# Side-chain substitutions in a minibinder for ribosomal protein L9

How does a small protein grip an exposed helix on which oily and aromatic side chains are mixed with charged ones? It has to cover the nonpolar patches while leaving the polar groups with either water or a suitable partner. That is the problem posed by this site on 50S ribosomal protein L9 from Buchnera aphidicola.

Target sequence: MKIILLTKVKNLGNLGELVYVHSGYARNFLIPKGQAVLATKVNIDIVESKKIELTKKIANKFKKAQDRAYNIQLLEGKIIISSKSGEEGKLFGSVNARDIANKITSLGVTVNKNEIRLPNGVLRSLGTHIVKFNPHHEVSIDITINVIAES

Starting binder, 92 residues: SDDDEEDEEEFNRMSPLDMVIEMIKLFNEILKLSAKIRKAKASDDGDEEELEALIAKRDKIKAKNKRLFDVAFKLFDKLELGDDDDDDDEKQ

Co-folded model of the target and the binder:
Amino acid sequence: MKIILLTKVKNLGNLGELVYVHSGYARNFLIPKGQAVLATKVNIDIVESKKIELTKKIANKFKKAQDRAYNIQLLEGKIIISSKSGEEGKLFGSVNARDIANKITSLGVTVNKNEIRLPNGVLRSLGTHIVKFNPHHEVSIDITINVIAES
Amino acid sequence: SDDDEEDEEEFNRMSPLDMVIEMIKLFNEILKLSAKIRKAKASDDGDEEELEALIAKRDKIKAKNKRLFDVAFKLFDKLELGDDDDDDDEKQ
């Protein structure tokens, strides 16, 4: 019996693959569990169209992340946060991921706090700091944050 | 150019998903080269010939990635059963 897989099945194949199996396995397990459908022309076309639609959405999501990464790189040296400080450049409070995301967003690139990673924790001193921006789970870039004294 | 022909032959052998994986890979390579270029420009002792080679390499990869995006999105449109993908996005 010729079927199309709707999910990865161990030792059988991946999503959208055409495979031959015993009819009992297909009729009594794979098809009732929603793991496969009969390999008709209509079902083949439906599965292929859904794969392309999903792939296009993944590509669009990545394109948006790439554009944001390029725009953030144009802000190099322009991300400046003023904070109250005491002796020896120590801040009275701290600068966290939310503060950084809000500042970058104010400069024209929308960023959520969950996309900012602070490898050394919140910023507690004046000066130049390196933090990470993850616009996509496969992309990480370093960005420079300058913390200056509030007058 | 000869690079464009080699790229197109490579892309023709890729699945739609492989194209997306390659886009991400090439972008991360562009990021690594951009960091090297920035570091080299900040150095007073930098080798100008080496810097030009880094820039040329990054720009070549950037051009390849741009071509890959164009090929992939044309292929996505060609392979879809319907034409109005934008209308679906507007309903969200």

Every structure and binding effect described here is computed, not measured.

The starting binder meets the target with its second and third helices. Binder Phe27, Phe69, Phe73 and Phe76 lie along the target helix, while binder Asp77 and Glu80 form salt bridges with target Lys56. Each mutant is built from, and compared with, the best design so far, called the template. All substitutions are in the binder.

## Leu17Phe and Phe27Trp

Q: Is the Leu17Phe, Phe27Trp mutant a gain, a loss or neutral for binding?

A: A large predicted loss. Both positions are in helix 2, where Leu17 grazes target Thr55 and Phe27 nestles among target Phe62, Gln66, Ala69, Tyr70 and Val139. The mutant cannot be placed reliably on the target. Tryptophan may be too bulky for so enclosed a spot, though Leu17Phe could also contribute. Neither is kept.

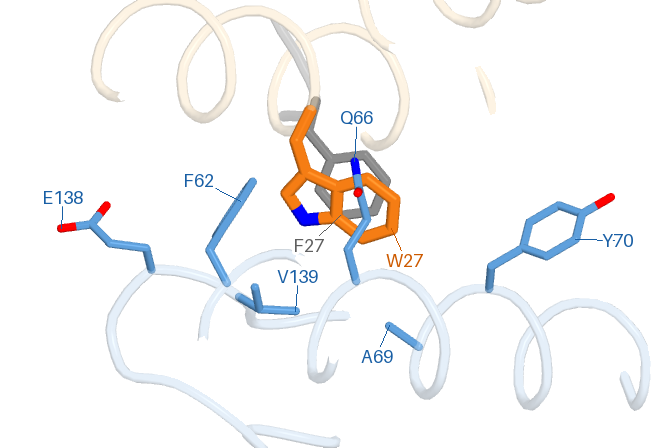
Phe27Trp, with the old side chain gray, the new one orange, and target residues including Phe62, Tyr70 and Val139 blue. In every panel, a dashed line is a polar contact in that particular model; only those that persist from model to model count as bonds in the text.

## Ile30Met and Arg38Thr

Q: Any binding benefit from Ile30Met with Arg38Thr?

A: None; the pair is a predicted liability. In helix 2, Met30 rests against target Tyr70, which isoleucine only brushes, while Thr38 loses arginine's faint contact with target Gln73. Threonine may be too short to be useful here, but the two effects cannot be separated. The template stays.

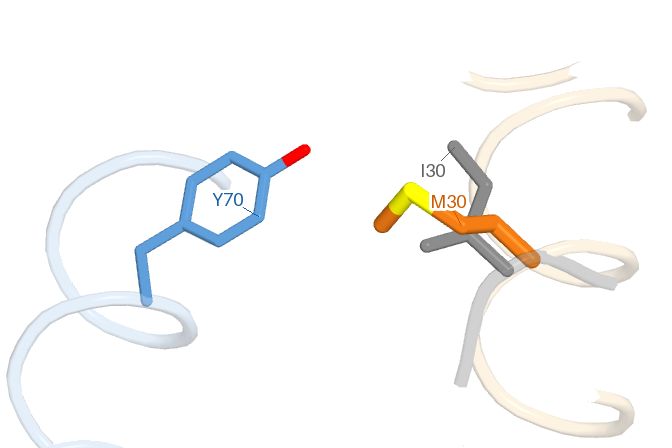
Ile30Met beside target Tyr70.

## Met23Phe, Leu31Gly and Asp77His

Q: Is the Met23Phe, Leu31Gly, Asp77His mutant an improvement over the template?

A: No, it is predicted to be a long step backward. In the template, Met23 and Leu31 of helix 2 cover target Phe62 and Ile141 respectively, and Asp77 of helix 3 pairs with target Lys56. The mutant has no dependable bound arrangement and is dropped. Glycine removes a nonpolar contact and tends to loosen helices, histidine gives up the negative charge, and phenylalanine adds bulk; any of these could be responsible.

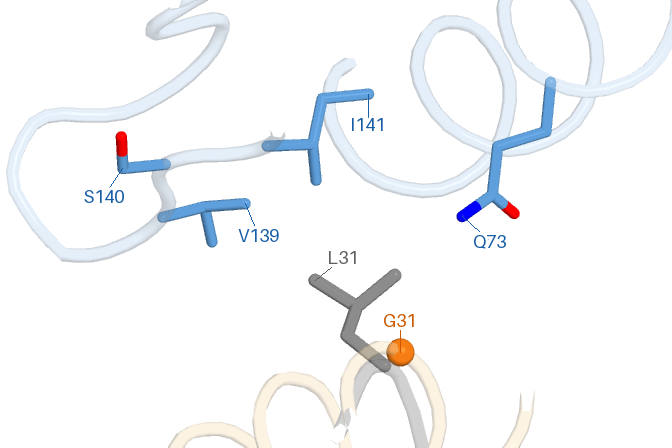
Leu31Gly laid onto the earlier design's pose, near target Gln73, Val139, Ser140 and Ile141.

## Val20Ala, Arg38Ala and Phe73Leu

Q: Would the Val20Ala, Arg38Ala, Phe73Leu mutant bind better or worse than the template?

A: Far worse, by prediction. Val20 in helix 2 and Phe73 in helix 3 both meet target Ala59, with Phe73 also reaching target Asn60, while Arg38 skims target Gln73. Because alanine offers so little side chain, shrinking its partners plausibly leaves a gap, although the mutant's placement is too uncertain to show this. None is retained.

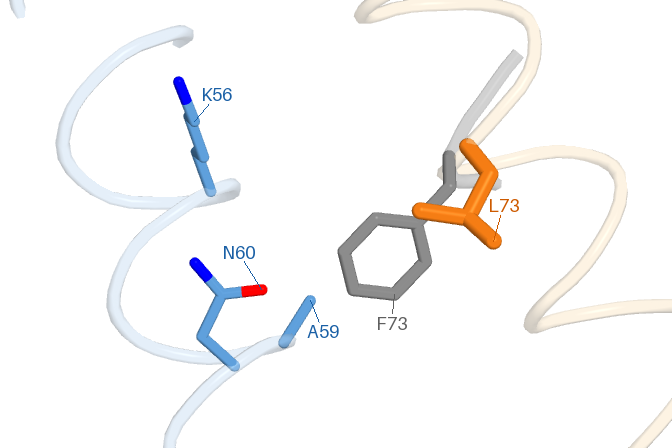
Phe73Leu with target Lys56, Ala59 and Asn60.

## Lys62Leu and Asp85Gln

Q: Could you tell me whether Lys62Leu with Asp85Gln improves affinity?

A: No, predicted affinity drops sharply. In the template's helix 3, Lys62 only brushes target Tyr70, and Asp85 has no lasting partner on the target. These sparse contacts do not explain why the mutant lacks a convincing bound position. The template is unchanged.

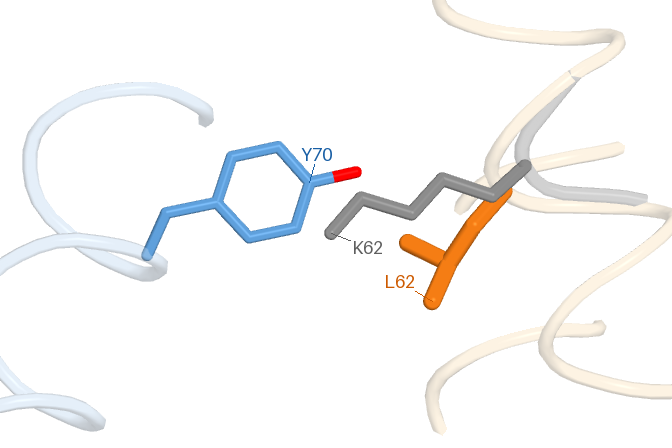
Lys62Leu beside target Tyr70.

## Met23Glu and Gln92Leu

Q: Gain, loss or neutral: how does Met23Glu with Gln92Leu affect binding?

A: A large computed loss. Met23 in helix 2 lies against target Phe62, whereas Gln92, at the chain's end, makes no stable contact. No trustworthy complex emerges, and both substitutions are discarded. The likelier cause is the cost of drawing a charged glutamate out of water to face an aromatic ring.

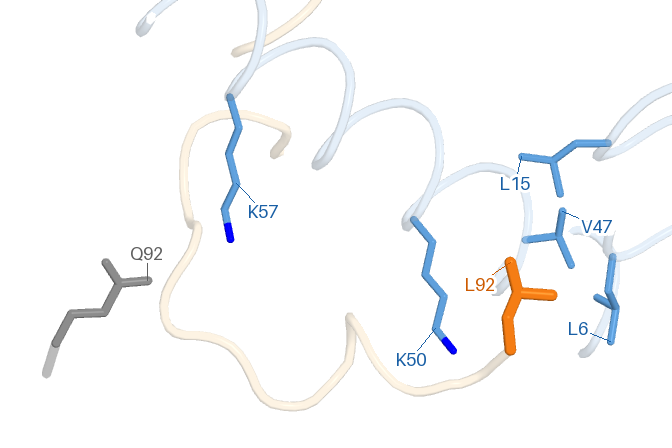
Gln92Leu laid onto the earlier design's pose, with target Leu6, Leu15, Val47, Lys50 and Lys57.

## Ile24Val

Q: Does Ile24Val bring any binding benefit?

A: No predicted benefit, and no harm. Ile24 in helix 2 touches target Phe62 and Glu138. Valine, one carbon smaller, keeps only the contact with the ring, which suggests that reaching target Glu138 matters little. The template keeps isoleucine.

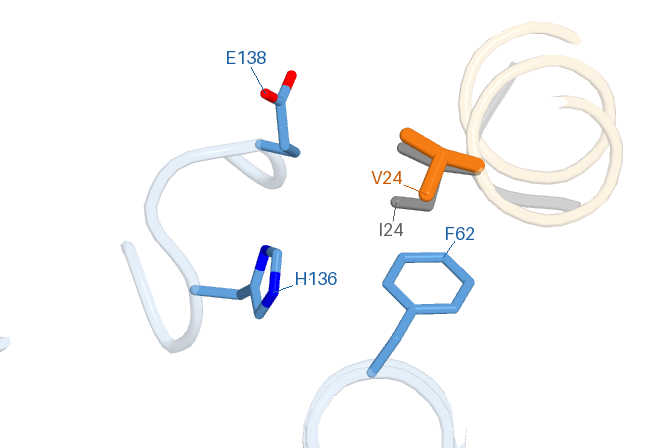
Ile24Val with target Phe62, His136 and Glu138.

## Phe27Met and Arg38His

Q: Does Phe27Met with Arg38His improve on the template?

A: No, it is a major predicted setback. These helix 2 substitutions replace the ring seated between target Phe62, Tyr70 and Val139, and the arginine that grazes target Gln73. The mutant finds no reliable fit and is set aside. Since mutants carrying tryptophan or methionine at 27 both fare badly, the site may prefer phenylalanine's shape, but neither is tested alone.

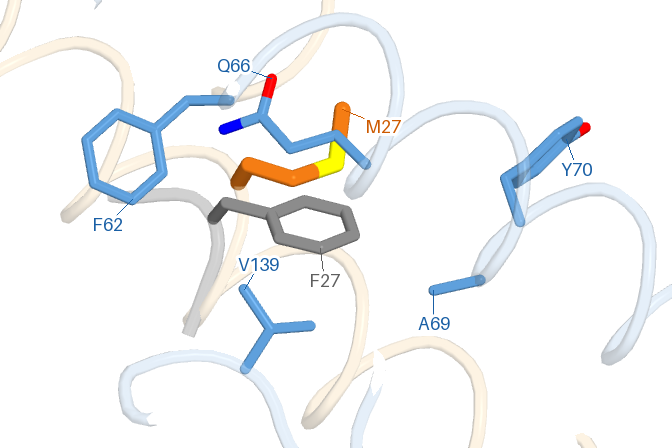
Phe27Met among target Phe62, Gln66, Ala69, Tyr70 and Val139.

## Leu17Ile, Ile24Arg and Leu31Phe

Q: Would the Leu17Ile, Ile24Arg, Leu31Phe mutant bind the target better or worse than the template?

A: Much worse than the template, as modelled. Along the template's helix 2, Leu17 skims target Thr55, Ile24 meets target Phe62 and Glu138, and Leu31 covers target Ile141. How the mutant would sit is unclear. Arginine may suit the nonpolar patch poorly despite the nearby glutamate, or Phe31 may crowd it. None carries forward.

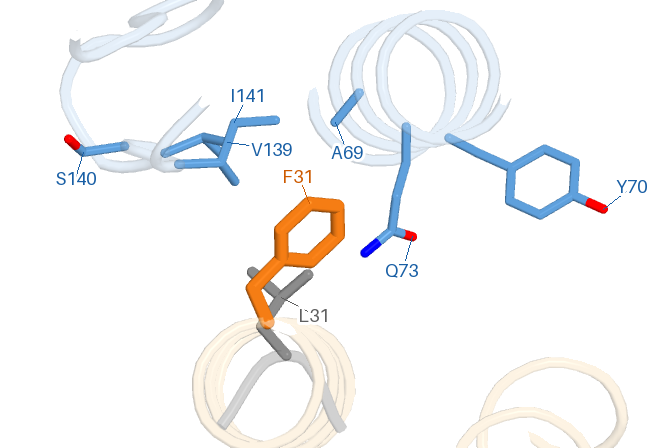
Leu31Phe with target residues including Tyr70, Gln73, Val139 and Ile141.

## Arg38Lys

Q: Would you tell me whether Arg38Lys improves affinity?

A: Yes, predicted affinity improves. At this helix 2 position, arginine hardly reaches target Gln73, but lysine forms a salt bridge with target Glu76. Both are positive, so the advantage probably comes from geometry, with lysine placing its compact charged tip closer to the carboxylate. Lys38 joins the template.

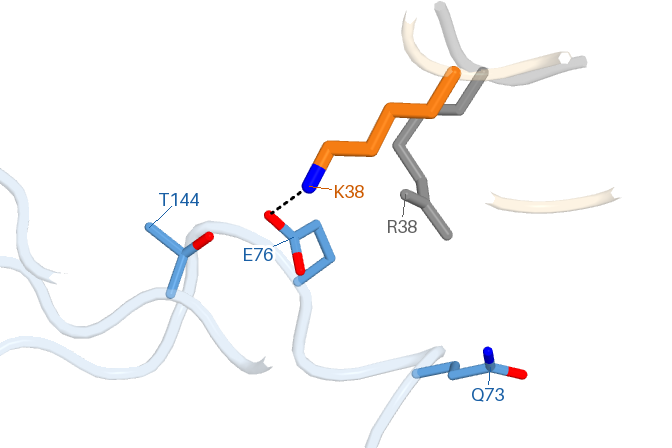
Arg38Lys with target Gln73, Glu76 and Thr144.

## Lys38Tyr and Asp77Leu

Q: Should Lys38Tyr with Asp77Leu be labelled a gain, a loss or neutral?

A: A large loss in predicted binding. Lys38 in helix 2 pairs with target Glu76, and Asp77 in helix 3 with target Lys56. Uncharged replacements can form neither salt bridge, which may be why the mutant has no well-defined place on the target. Both charged residues stay.

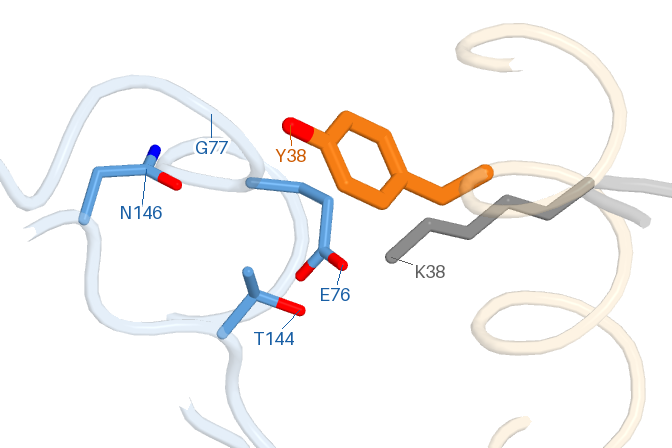
Lys38Tyr with target Glu76, Gly77, Thr144 and Asn146.

## Pro16Ser

Q: Any benefit to binding from Pro16Ser?

A: None; it is a computed liability. Pro16 in helix 2 leans on target Ile52, whereas serine loses that contact and only grazes target Thr55. Proline's ring seems to supply a nonpolar surface that a small hydroxyl side chain cannot replace. Proline remains.

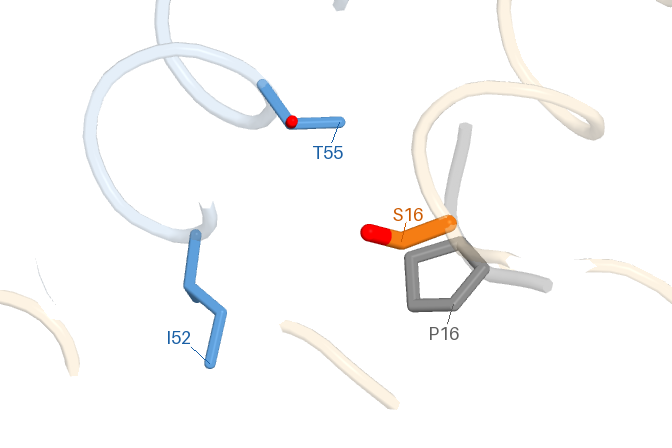
Pro16Ser with target Ile52 and Thr55.

## Ser34Phe and Glu90Arg

Q: Is the Ser34Phe, Glu90Arg mutant an improvement over the template?

A: Yes, a predicted improvement. Ser34 in helix 2 has no steady partner, but Phe34 spreads over target Tyr70, Gln73 and Leu74. Position 90 in helix 3 makes no lasting contact before or after, so the newly covered surface is the likelier cause, though it is not isolated.

Elsewhere, binder Ile30 takes over from Phe27 against target Tyr70, and binder Lys38 gains a hydrogen bond to target Thr144. There are apparent costs: binder Val20 leaves target Ala59, binder Asn28 loses its hydrogen bond to the backbone of target Glu138, and binder Glu80 nears the like-charged target Glu53. Both substitutions enter the template.

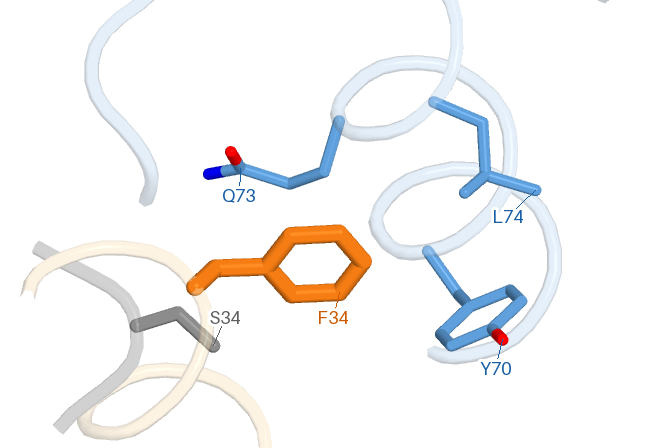
Ser34Phe with target Tyr70, Gln73 and Leu74.

## Leu17Asn and Lys38Leu

Q: Would the Leu17Asn, Lys38Leu mutant bind better or worse than the template?

A: Worse, according to the prediction. In helix 2, either residue at 17 just brushes target Thr55. Leu38 still lies against target Glu76 but lacks lysine's charge and its hydrogen bond to target Thr144, suggesting that contact alone is insufficient here. Binder Ile30 also loses target Tyr70, and binder Phe34 loses target Leu74. Neither substitution is kept.

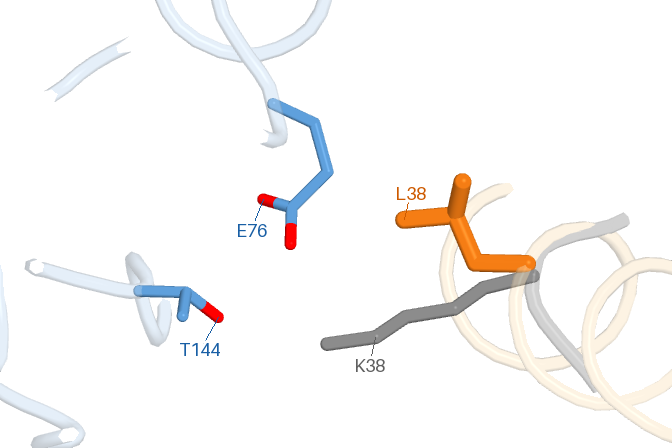
Lys38Leu with target Glu76 and Thr144.

## Arg58Gln and Leu79Arg

Q: Can you say whether Arg58Gln with Leu79Arg improves affinity?

A: No, computed affinity falls steeply. In helix 3, Gln58 gives up arginine's light touch on target Tyr70 and Leu74. Arg79 still meets target Ile52, but it brings a charge to a nonpolar partner, a plausible penalty.

Binder Val20 and Phe76 gain contact with target Ala59, and binder Phe27 with target Tyr70. Meanwhile, binder Phe34, Lys38 and Lys62 lose their packing against target Leu74, Glu76 and Tyr70 respectively. The template stands.

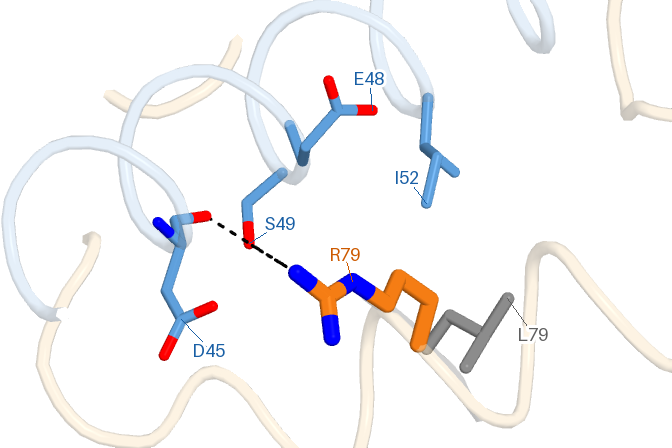
Leu79Arg with target Asp45, Glu48, Ser49 and Ile52.

## Met23Ala, Lys62Ala and Asn65Leu

Q: Is the Met23Ala, Lys62Ala, Asn65Leu mutant a gain, a loss or neutral?

A: A predicted gain. In helix 2, Met23 touches target Ala59 and Phe62, and alanine keeps only the latter. In helix 3, Ala62 stays against target Tyr70 but forfeits lysine's salt bridge to target Asp67. Leu65 merely grazes target Gln66, with which asparagine forms a hydrogen bond.

These local losses do not explain the gain. However, binder Val20 and Phe76 now meet target Ala59, so smaller side chains may let the helices settle more snugly. No single substitution can take the credit, and all three are kept.

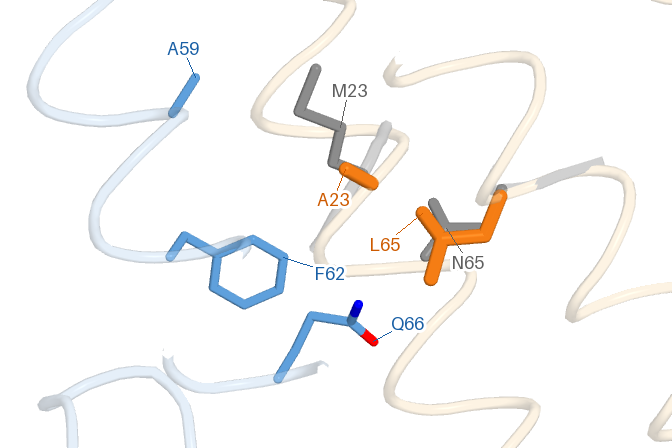
Met23Ala and Asn65Leu with target Ala59, Phe62 and Gln66.

## What this target wants from a binder

The best design carries Met23Ala, Ser34Phe, Arg38Lys, Lys62Ala, Asn65Leu and Glu90Arg. It is predicted to bind far better than the starting binder, with a confidently modelled interface.

Its sequence: SDDDEEDEEEFNRMSPLDMVIEAIKLFNEILKLFAKIKKAKASDDGDEEELEALIAKRDKIAAKLKRLFDVAFKLFDKLELGDDDDDDDRKQ

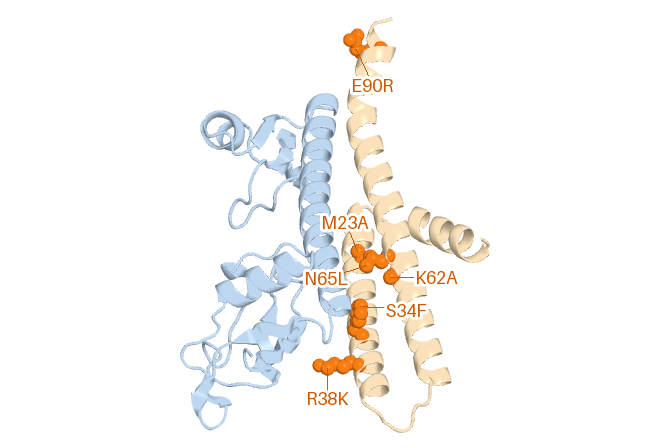
The whole final complex, with the target pale blue, the binder pale orange, and side chains that differ from the start as orange spheres.

The predictions favor a long nonpolar face. At its centre, binder Phe27 and Phe69 gather around target Phe62 and Gln66, with binder Ala23 and Ile24 also touching that ring; valine serves about equally well at 24. Toward one end, binder Val20, Phe73 and Phe76 surround target Ala59, and binder Pro16 and Leu79 cover target Ile52. Toward the other, binder Leu31 meets target Ile141, and binder Ile30, Phe34 and Ala62 meet target Tyr70, with the aromatic ring at 34 extending to target Leu74.

They also favor complementary charges at the ends: lysine at binder position 38 for target Glu76 and Thr144, and acidic residues at binder positions 77 and 80 for target Lys56.

They disfavor serine at binder position 16 and, less certainly because the substitutions come in groups, charges at 23, 24 or 79, replacement of Phe27 or Leu31, smaller residues at 20 and 73, and loss of the charge at 38 or 77.